The binder covered a mixed patch on the phage head-tail adaptor from Butyribacter. The patch ran from the N-terminal loop across a phenylalanine and an alanine on the strands to a pair of helical aspartates, with a glutamate and two aromatic residues along one side. Every structure and outcome described here was computed, and nothing was measured in an assay.

Target sequence: MEALNDILFLISEGEKKEDEDGFEVEVPGEELEVFCAVKSVRQSEFYNALRNNKKVVQVFKVAFDDYSGQNNVKYDEKLYKVERTYRTDEFYIELSCSEVE

Starting binder, a 68-residue minibinder: QQHQQQEQEQREEIEALMASAARQIRFYRRRGREKFVAHIFEQFEEAARELGADVEEYMEELRREAAQ

Predicted starting complex, target first:
Amino acid sequence: MEALNDILFLISEGEKKEDEDGFEVEVPGEELEVFCAVKSVRQSEFYNALRNNKKVVQVFKVAFDDYSGQNNVKYDEKLYKVERTYRTDEFYIELSCSEVE
Amino acid sequence: QQHQQQEQEQREEIEALMASAARQIRFYRRRGREKFVAHIFEQFEEAARELGADVEEYMEELRREAAQ
Repeated sequence: MEALNDILFLISEGEKKEDEDGFEVEVPGEELEVFCAVKSVRQSEFYNALRNNKKVVQVFKVAFDDYSGQNNVKYDEKLYKVERTYRTDEFYIELSCSEVE
Repeated sequence: QQHQQQEQEQREEIEALMASAARQIRFYRRRGREKFVAHIFEQFEEAARELGADVEEYMEELRREAAQ
């Protein structure tokens, strides 16, 4: 049994606003805390992502119903970009992620 | 002596799985995700059976812990 024993934050899209002086300021999107399991990147997925100039470094498994298409996630205080998703079954979806530089 | 240690480790494993399952059940039940809750119960039952635990006893305990 692979339990969702870890925590992941799903990050909604941010907004771009102007401050009082007219300069552009980005307001970060809201964070939704969810359970996850941290998974190893499969060899085939790693090479497929490299073919598309993506370096997938981490896979997160979450409940399908918790995921609404967020493009960014945070794990252990590090930001990741969701490069690909794969629904493994009725209950779960895997998020293949690259690091945000 | 090794047999006692193996039984203790097995018991500790199933109890850790139960605590995790209970937390998730409480979380998802509160959010109305009853189908996923049922799935978590089924996963725990299978794990208990694979570990050779008293499935009926641990399922009753999980139901009680998840009701808190």

The binder's first helix lay over target Leu4, Asn5, Phe35 and Asp66. The following loop met target Asp65 and Asp66, and the second helix covered target Met1, Ala63, Glu90, Phe91 and Tyr92. Each variant was made from the best design so far, called the parent, and all substitutions were in the binder.

## Variant 1: both interface helices

The first variant was Glu13Arg/Ser20Leu/Ala21Tyr/Gln43Glu. On helix 1, Ser20 hydrogen-bonded to target Asn5, while Glu13 and Ala21 had no lasting contact. Gln43, on helix 2, lay against target Met1 and hydrogen-bonded to target Tyr92.

The set improved predicted affinity and became the parent. Leu20 rested on target Asn5, Tyr21 reached target Ala3, and Glu43 kept the glutamine's contacts while also leaning on target Tyr92. Binder Gln24 lost its packing against target Leu4, and binder His39 its hydrogen bond to target Tyr92. Better coverage of the target's N-terminal loop may have outweighed those losses, though no single substitution could be credited.

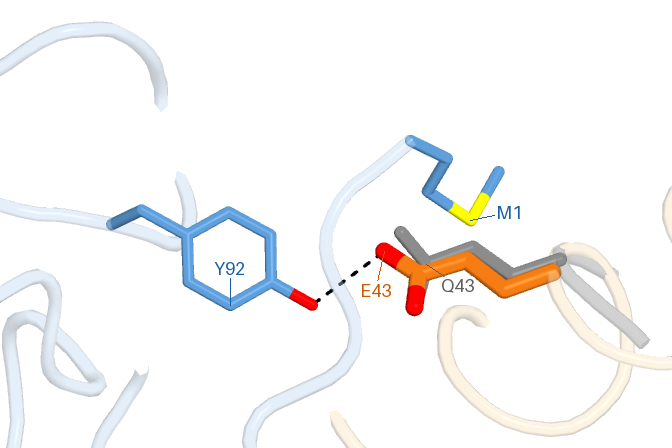
Gln43Glu is shown with the old side chain in gray, the new one in orange, and target Met1 and Tyr92 in blue. Here and below, any dashes link polar atoms that lie close in one sampled model; the discussion ignores those that don't recur across predictions.

## Variant 2: positions 24, 28, 36 and 46

Next came Gln24Phe/Tyr28Leu/Phe36Tyr/Glu46Tyr. Gln24 and Tyr28 on helix 1 both touched target Phe35, and hydrogen-bonded to the target's Leu4 backbone and Asp66 respectively. On helix 2, Phe36 sat among target Ala63, Phe91 and Tyr92, while Glu46 had no regular partner.

In silico, affinity fell far below the parent's, and the binder could not be placed reliably. Leucine could not supply the tyrosine's hydrogen bond, and a hydroxyl at 36 may have been awkward to bury, but the effects were inseparable.

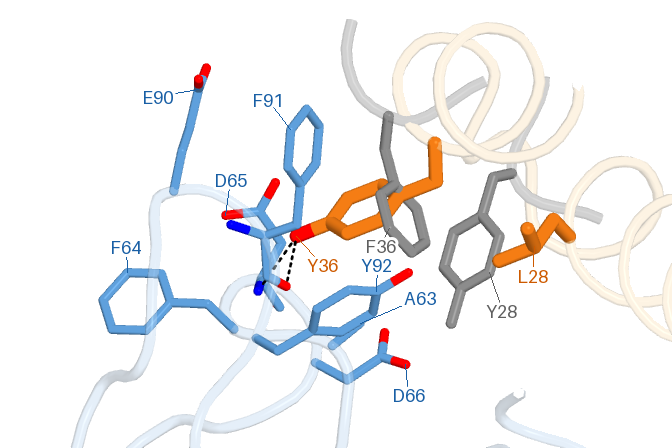
Phe36Tyr and Tyr28Leu are shown with target Ala63, Asp66, Phe91, Tyr92 and their neighbours.

## Variant 3: positions 24, 33, 35 and 61

Gln24Ala/Arg33Lys/Lys35Arg/Glu61Gln replaced the glutamine bonded to the target's Leu4 backbone, the loop arginine lying on target Asp65, and the helix 2 lysine that touched target Phe91 and paired with target Glu90. Glu61, on helix 3, was not engaged.

The models suggested that this left affinity lower, so the parent stayed. Ala24 still touched target Phe35 but lacked the hydrogen bond, Lys33 only grazed target Asp65, and Arg35 kept the salt bridge without the packing. Binder Arg23 gained contact with target Phe35, apparently too little to offset several small losses.

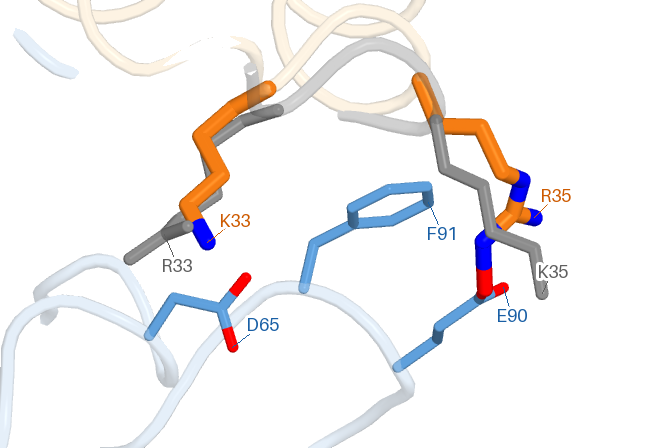
Lys35Arg and Arg33Lys are shown with target Asp65, Glu90 and Phe91.

## Variant 4: position 24

Gln24Leu was tried alone, again replacing the side chain that lay on target Phe35 and bonded to the backbone of target Leu4.

The predicted affinity it conferred exceeded the parent's, and it was carried forward. Leu24 gave up the hydrogen bond and fitted against both target Leu4 and Phe35. With two hydrophobic neighbours, burying nonpolar surface was probably worth more than a polar bond that had to compete with water.

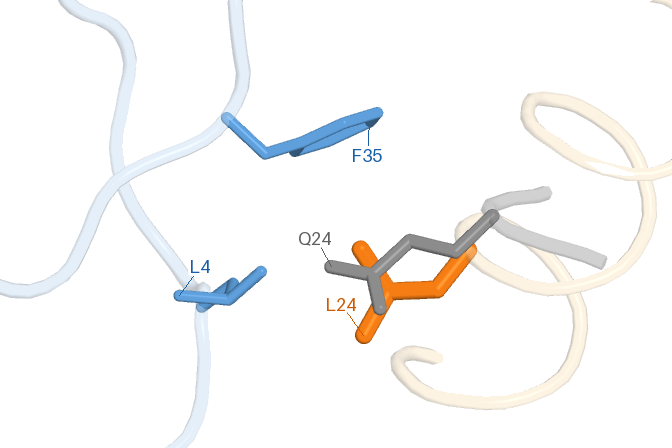
Gln24Leu is shown with target Leu4 and Phe35.

## Variant 5: late helix 1 and the loop

In Leu24Phe/Phe27Gln/Tyr28Lys/Arg33Met, the three outgoing helix residues all touched target Phe35. Leu24 also met target Leu4, and Tyr28 contacted target Ala63 and hydrogen-bonded to target Asp66. In this parent, Arg33 formed salt bridges with target Asp65 and Asp66.

For modelled binding, the combination was harmful and was dropped. Phe24 kept the leucine's partners and Met33 stayed on target Asp65, but Gln27 only brushed the surface. Lys28 and the unchanged binder Arg31 paired with both aspartates, and binder Arg23 touched target Phe35. The new charge pairs seemingly did not repay the loss of aromatic packing.

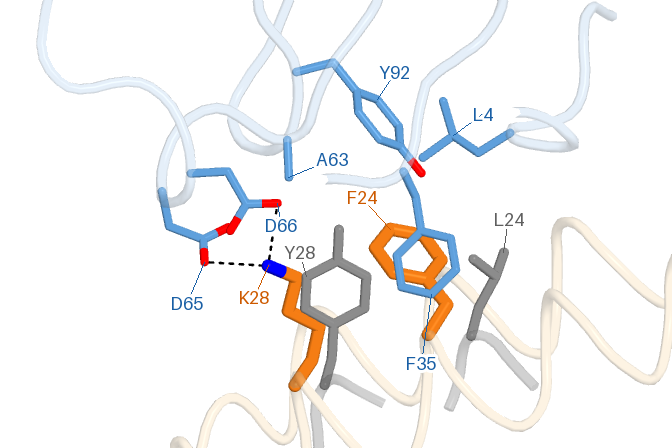
Tyr28Lys and Leu24Phe are shown with target Leu4, Phe35, Ala63, Asp65, Asp66 and Tyr92.

## Variant 6: positions 20, 21, 28 and 33

Leu20Gln/Tyr21Met/Tyr28Val/Arg33Phe involved two regions. Leu20 and Tyr21 covered target Ala3 through Asn5, while Tyr28 and Arg33 engaged the target's Phe35, Ala63 and aspartate pair.

In simulations, this variant bound far less favorably than the parent and gave no dependable arrangement. Valine is short, has no hydroxyl and suits helices poorly, which made it a plausible cause, although any of the other substitutions could have contributed.

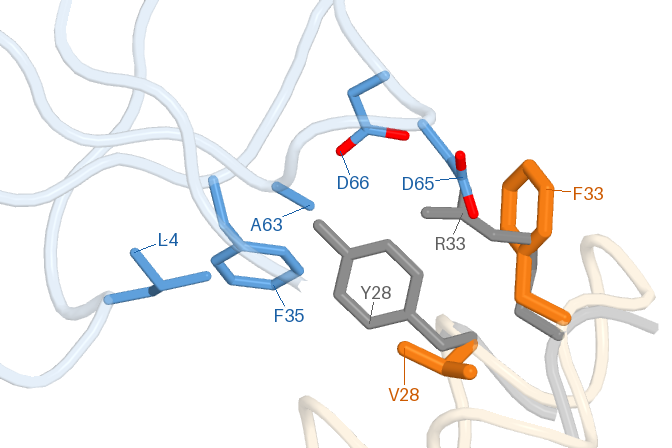
Tyr28Val and Arg33Phe are laid onto the parent's pose beside target Leu4, Phe35, Ala63, Asp65 and Asp66.

## Variant 7: positions 5, 18, 20 and 33

Gln5Glu/Met18Lys/Leu20Ile/Arg33Lys changed two helix 1 residues without target partners, along with Leu20, on target Leu4 and Asn5, and Arg33, bridging the target aspartates.

Predicted affinity was left about as it was, and the parent was retained. Glu5 and Lys18 stayed unengaged, Ile20 touched only target Asn5, and Lys33 scarcely reached target Asp65. Unless another substitution compensated, the salt bridges from position 33 contributed little.

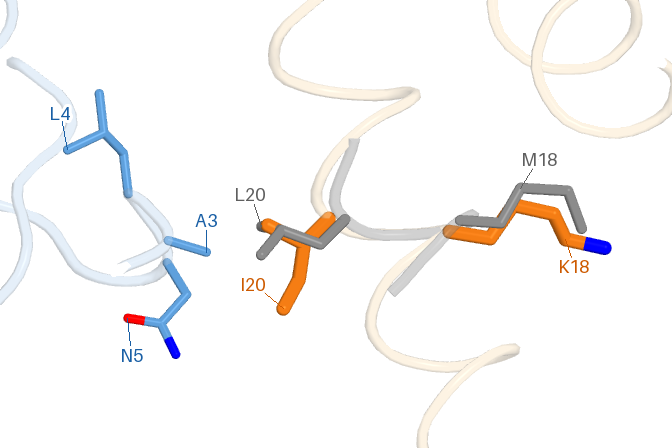
Leu20Ile and Met18Lys are shown with target Ala3, Leu4 and Asn5.

## Variant 8: positions 1, 20, 27 and 31

In Gln1Asn/Leu20Ile/Phe27His/Arg31Lys, the outgoing Leu20 lay on target Leu4 and Asn5, and Phe27 on target Phe35. Neither the terminal Gln1 nor Arg31, late in helix 1, held a persistent contact.

Computed affinity improved over the parent, and all four substitutions were kept. Ile20 touched target Asn5, His27 stayed against target Phe35, and Lys31 formed a salt bridge with target Asp66, while Asn1 remained free. Binder Arg23 now hydrogen-bonded to target Asn5 and leaned on target Phe35, which binder Tyr28 left. The new charge pair and the recruited arginine were reasonable explanations, though neither was isolated.

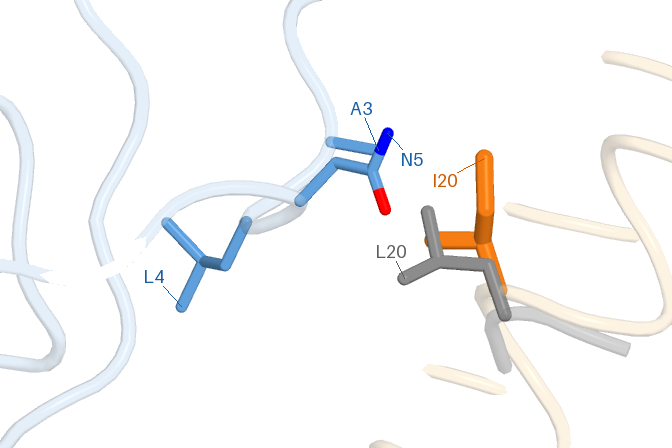
Leu20Ile is shown with target Ala3, Leu4 and Asn5.

## Variant 9: positions 28 and 33

Tyr28Val/Arg33Tyr followed. In the new parent, Tyr28 lay against target Ala63 and Asp66, hydrogen-bonding to the latter, and Arg33 simply rested on target Asp65.

The pair appeared to leave predicted affinity much lower, with no trustworthy placement of the binder. Since Arg33 had been replaced without evident cost in variant 7, losing Tyr28 was the likelier cause, although an aromatic ring in the loop might also have fitted badly.

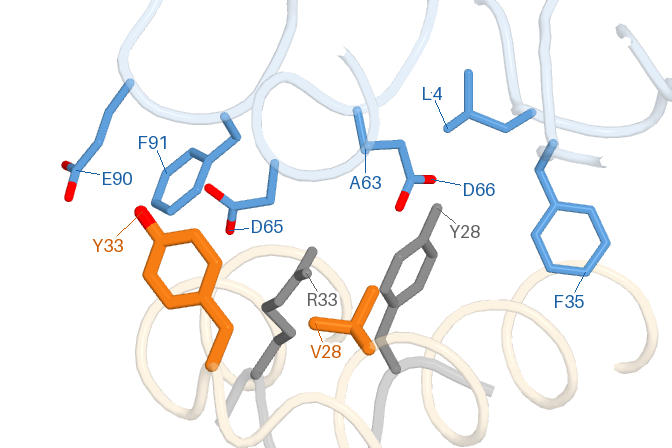
Tyr28Val and Arg33Tyr are shown with target Ala63, Asp65, Asp66 and surrounding residues.

## Variant 10: positions 27, 28, 33 and 46

His27Met/Tyr28Arg/Arg33Met/Glu46Asp replaced the same tyrosine and arginine beside the target aspartates, plus the histidine on target Phe35 and the unengaged Glu46.

Its modelled affinity trailed the parent's by a wide margin, and the complex was too uncertain to read contacts from. Arginine might have seemed a natural partner for target Asp66, but as with lysine in variant 5, positive charge at 28 was apparently no replacement for the phenol ring.

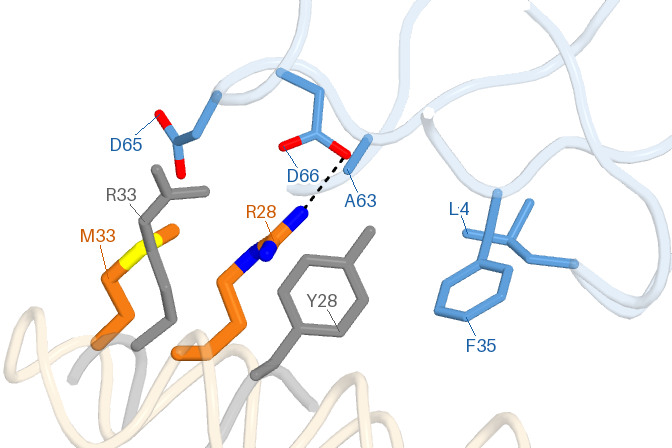
Tyr28Arg and Arg33Met are shown with target Leu4, Phe35, Ala63, Asp65 and Asp66.

## Variant 11: position 35

Lys35Arg was then tested alone. The lysine ran along target Glu90 and Phe91 and formed a salt bridge with the glutamate.

For predicted binding, the exchange was essentially inconsequential, and it was not adopted. Arg35 held the salt bridge but lost the packing, suggesting that either cation served here and that variant 3 had suffered from its other substitutions.

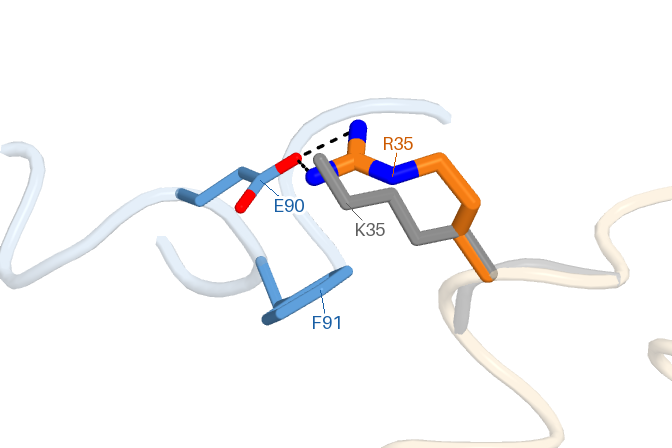
Lys35Arg is shown with target Glu90 and Phe91.

## Variant 12: positions 21, 24, 36 and 50

Tyr21Phe/Leu24Asp/Phe36Gly/Glu50Lys spanned both interface helices. Tyr21 touched target Ala3, Leu24 met target Leu4 and Phe35, and Phe36 contacted target Ala63, Phe91 and Tyr92. Glu50 had no stable partner.

The simulated variant bound much less favorably than the parent, without a credible docked position. Aspartate put a charge against hydrophobic target residues, while glycine removed a whole ring and probably loosened helix 2. Either could have been enough.

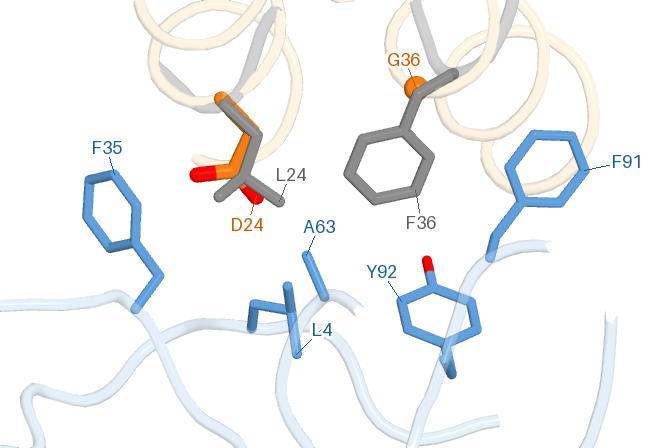
Leu24Asp and Phe36Gly are laid onto the parent's pose beside target Leu4, Phe35, Ala63, Phe91 and Tyr92.

## Variant 13: position 27

His27Ile exchanged the imidazole lying against target Phe35 for a branched aliphatic side chain.

It weakened predicted affinity, so histidine stayed. Ile27 still touched target Phe35, but binder Tyr28 traded target Ala63 for that same ring, and binder Arg23 lost its hydrogen bond to target Asn5. Shape, and its effect on the neighbours, probably mattered more here than hydrophobicity.

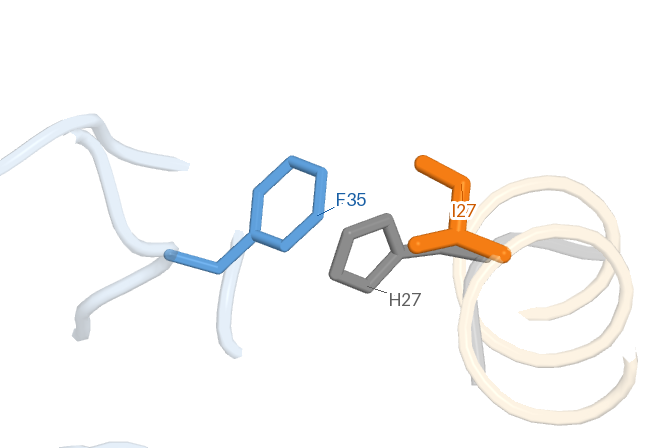
His27Ile is shown with target Phe35.

## Variant 14: positions 18 and 40

Met18Lys/Ile40Leu altered one residue on each of the first two helices, neither in sustained contact with the target.

In silico, affinity rose above the parent's, and both substitutions were carried forward. Lys18 remained unengaged, Leu40 just grazed target Tyr92, and binder Arg23 lost its hydrogen bond to target Asn5. The contacts did not explain the gain. Leucine may have suited the helix better than isoleucine, but that was conjecture.

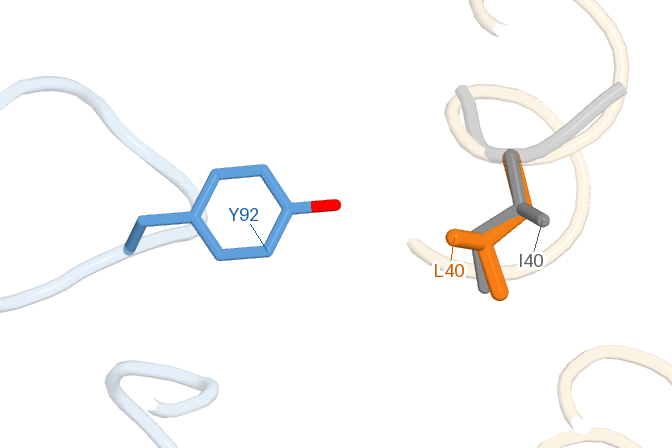
Ile40Leu is shown with target Tyr92.

## Variant 15: positions 23, 28, 43 and 47

In Arg23Leu/Tyr28Leu/Glu43Ala/Ala47Pro, the outgoing Arg23 lay on target Phe35, Tyr28 on target Ala63 and Asp66, and Glu43 was hydrogen-bonded to target Tyr92. Ala47, on helix 2, had no regular contact by then.

The calculations pointed to far lower affinity and left the binding mode undefined. The side chains that bonded to target Asp66 and Tyr92 were both gone, and proline probably distorted helix 2, so several causes were possible.

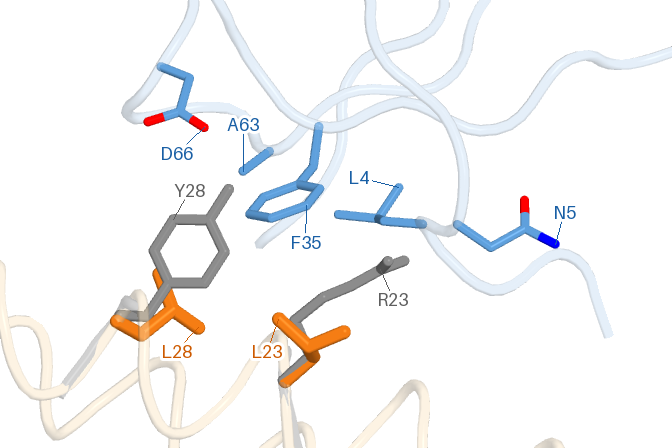
Tyr28Leu and Arg23Leu are laid onto the parent's pose beside target Leu4, Asn5, Phe35, Ala63 and Asp66.

## Variant 16: around the loop

His27Asn/Arg33Val/Lys35Arg/Phe36Leu replaced the histidine on target Phe35, the cations paired with target Asp65, Asp66 and Glu90, and the ring among target Ala63, Phe91 and Tyr92.

The computed affinity roughly equalled that of the parent, which was kept. Asn27 still met target Phe35, Val33 touched target Asp65 without salt bridges, and Arg35 paired with target Glu90. Leu36 lost target Ala63 but held both aromatics, and binder His39 gained contact with target Tyr92. A smaller hydrophobe therefore seemed adequate at 36, and charge again looked dispensable at 33.

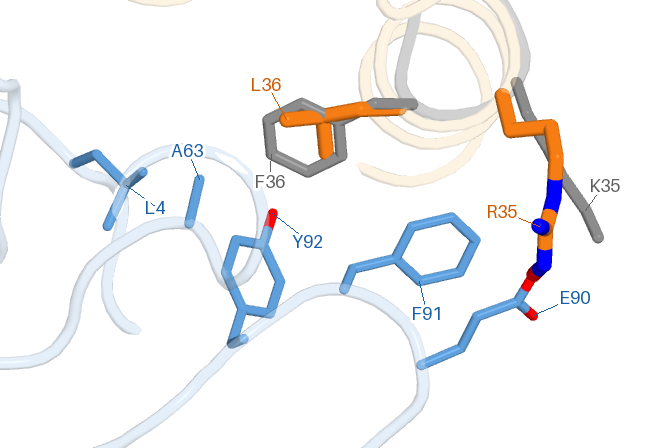
Phe36Leu and Lys35Arg are shown with target Leu4, Ala63, Glu90, Phe91 and Tyr92.

## Variant 17: the loop and helix 2

Arg33Gln/Lys35Leu/Phe36Glu/Glu43Tyr changed the same two salt-bridging cations, the ring against target Phe91 and Tyr92, and the glutamate bonded to that tyrosine.

In simulations of the complex, it bound far less favorably than the parent and could not be positioned with any certainty. Glu36 would have brought a carboxylate into an aromatic site just as target Glu90 lost its counter-charge, a likely though unproven explanation.

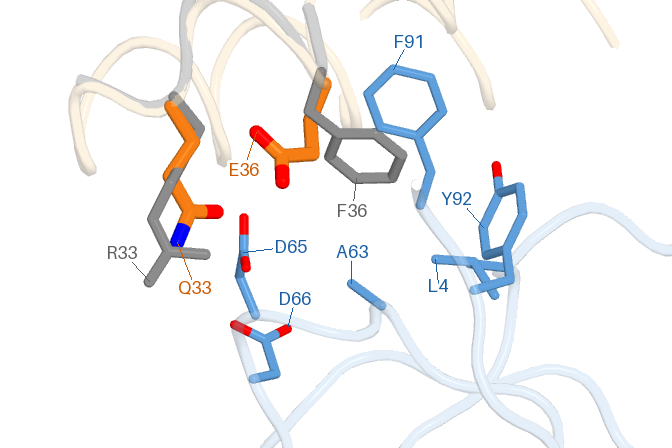
Phe36Glu and Arg33Gln are laid onto the parent's pose beside target Leu4, Ala63, Asp65, Asp66, Phe91 and Tyr92.

## The resulting design

The best design was variant 14, predicted to bind far better than the start, with a confidently modelled interface. It carried Gln1Asn/Glu13Arg/Met18Lys/Ser20Ile/Ala21Tyr/Gln24Leu/Phe27His/Arg31Lys/Ile40Leu/Gln43Glu.

Final sequence: NQHQQQEQEQRERIEALKAIYARLIRHYRRKGREKFVAHLFEEFEEAARELGADVEEYMEELRREAAQ

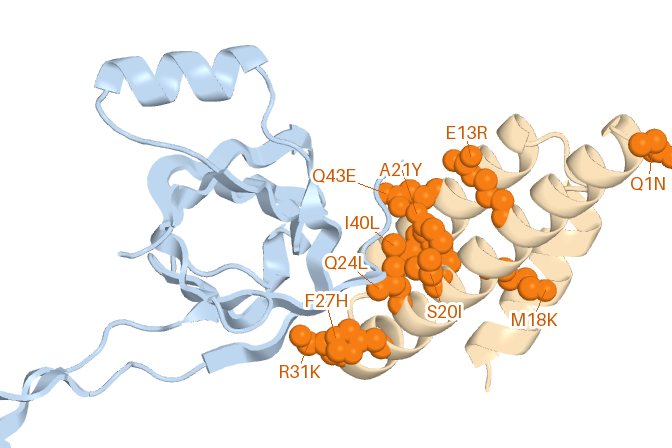
The whole final complex is shown with the target in pale blue, the binder in pale orange, and the side chains that differ from the start as orange spheres.

The predictions favored an interface built on binder positions 24, 28 and 36. Leucine at 24, against target Leu4 and Phe35, was the only gain traced to a single substitution. Tyrosine at 28 offered a ring to target Ala63 and a hydroxyl to target Asp66, and every variant replacing it fared worse, though it was never changed alone. Position 36 appeared to need a hydrophobe, phenylalanine or leucine, against target Phe91 and Tyr92.

Around that centre, the models favored leucine or isoleucine at 20 and tyrosine at 21 over the target's N-terminal loop, lysine at 31 facing target Asp66, and a hydrogen-bonding partner for target Tyr92 at 43, all on the evidence of grouped substitutions. They preferred histidine to isoleucine at 27, accepted either cation at 35 opposite target Glu90, and tolerated lysine or valine at 33. They argued against trading Tyr28 for an aliphatic or basic residue, putting carboxylates at 24 or 36, and introducing glycine or proline into helix 2.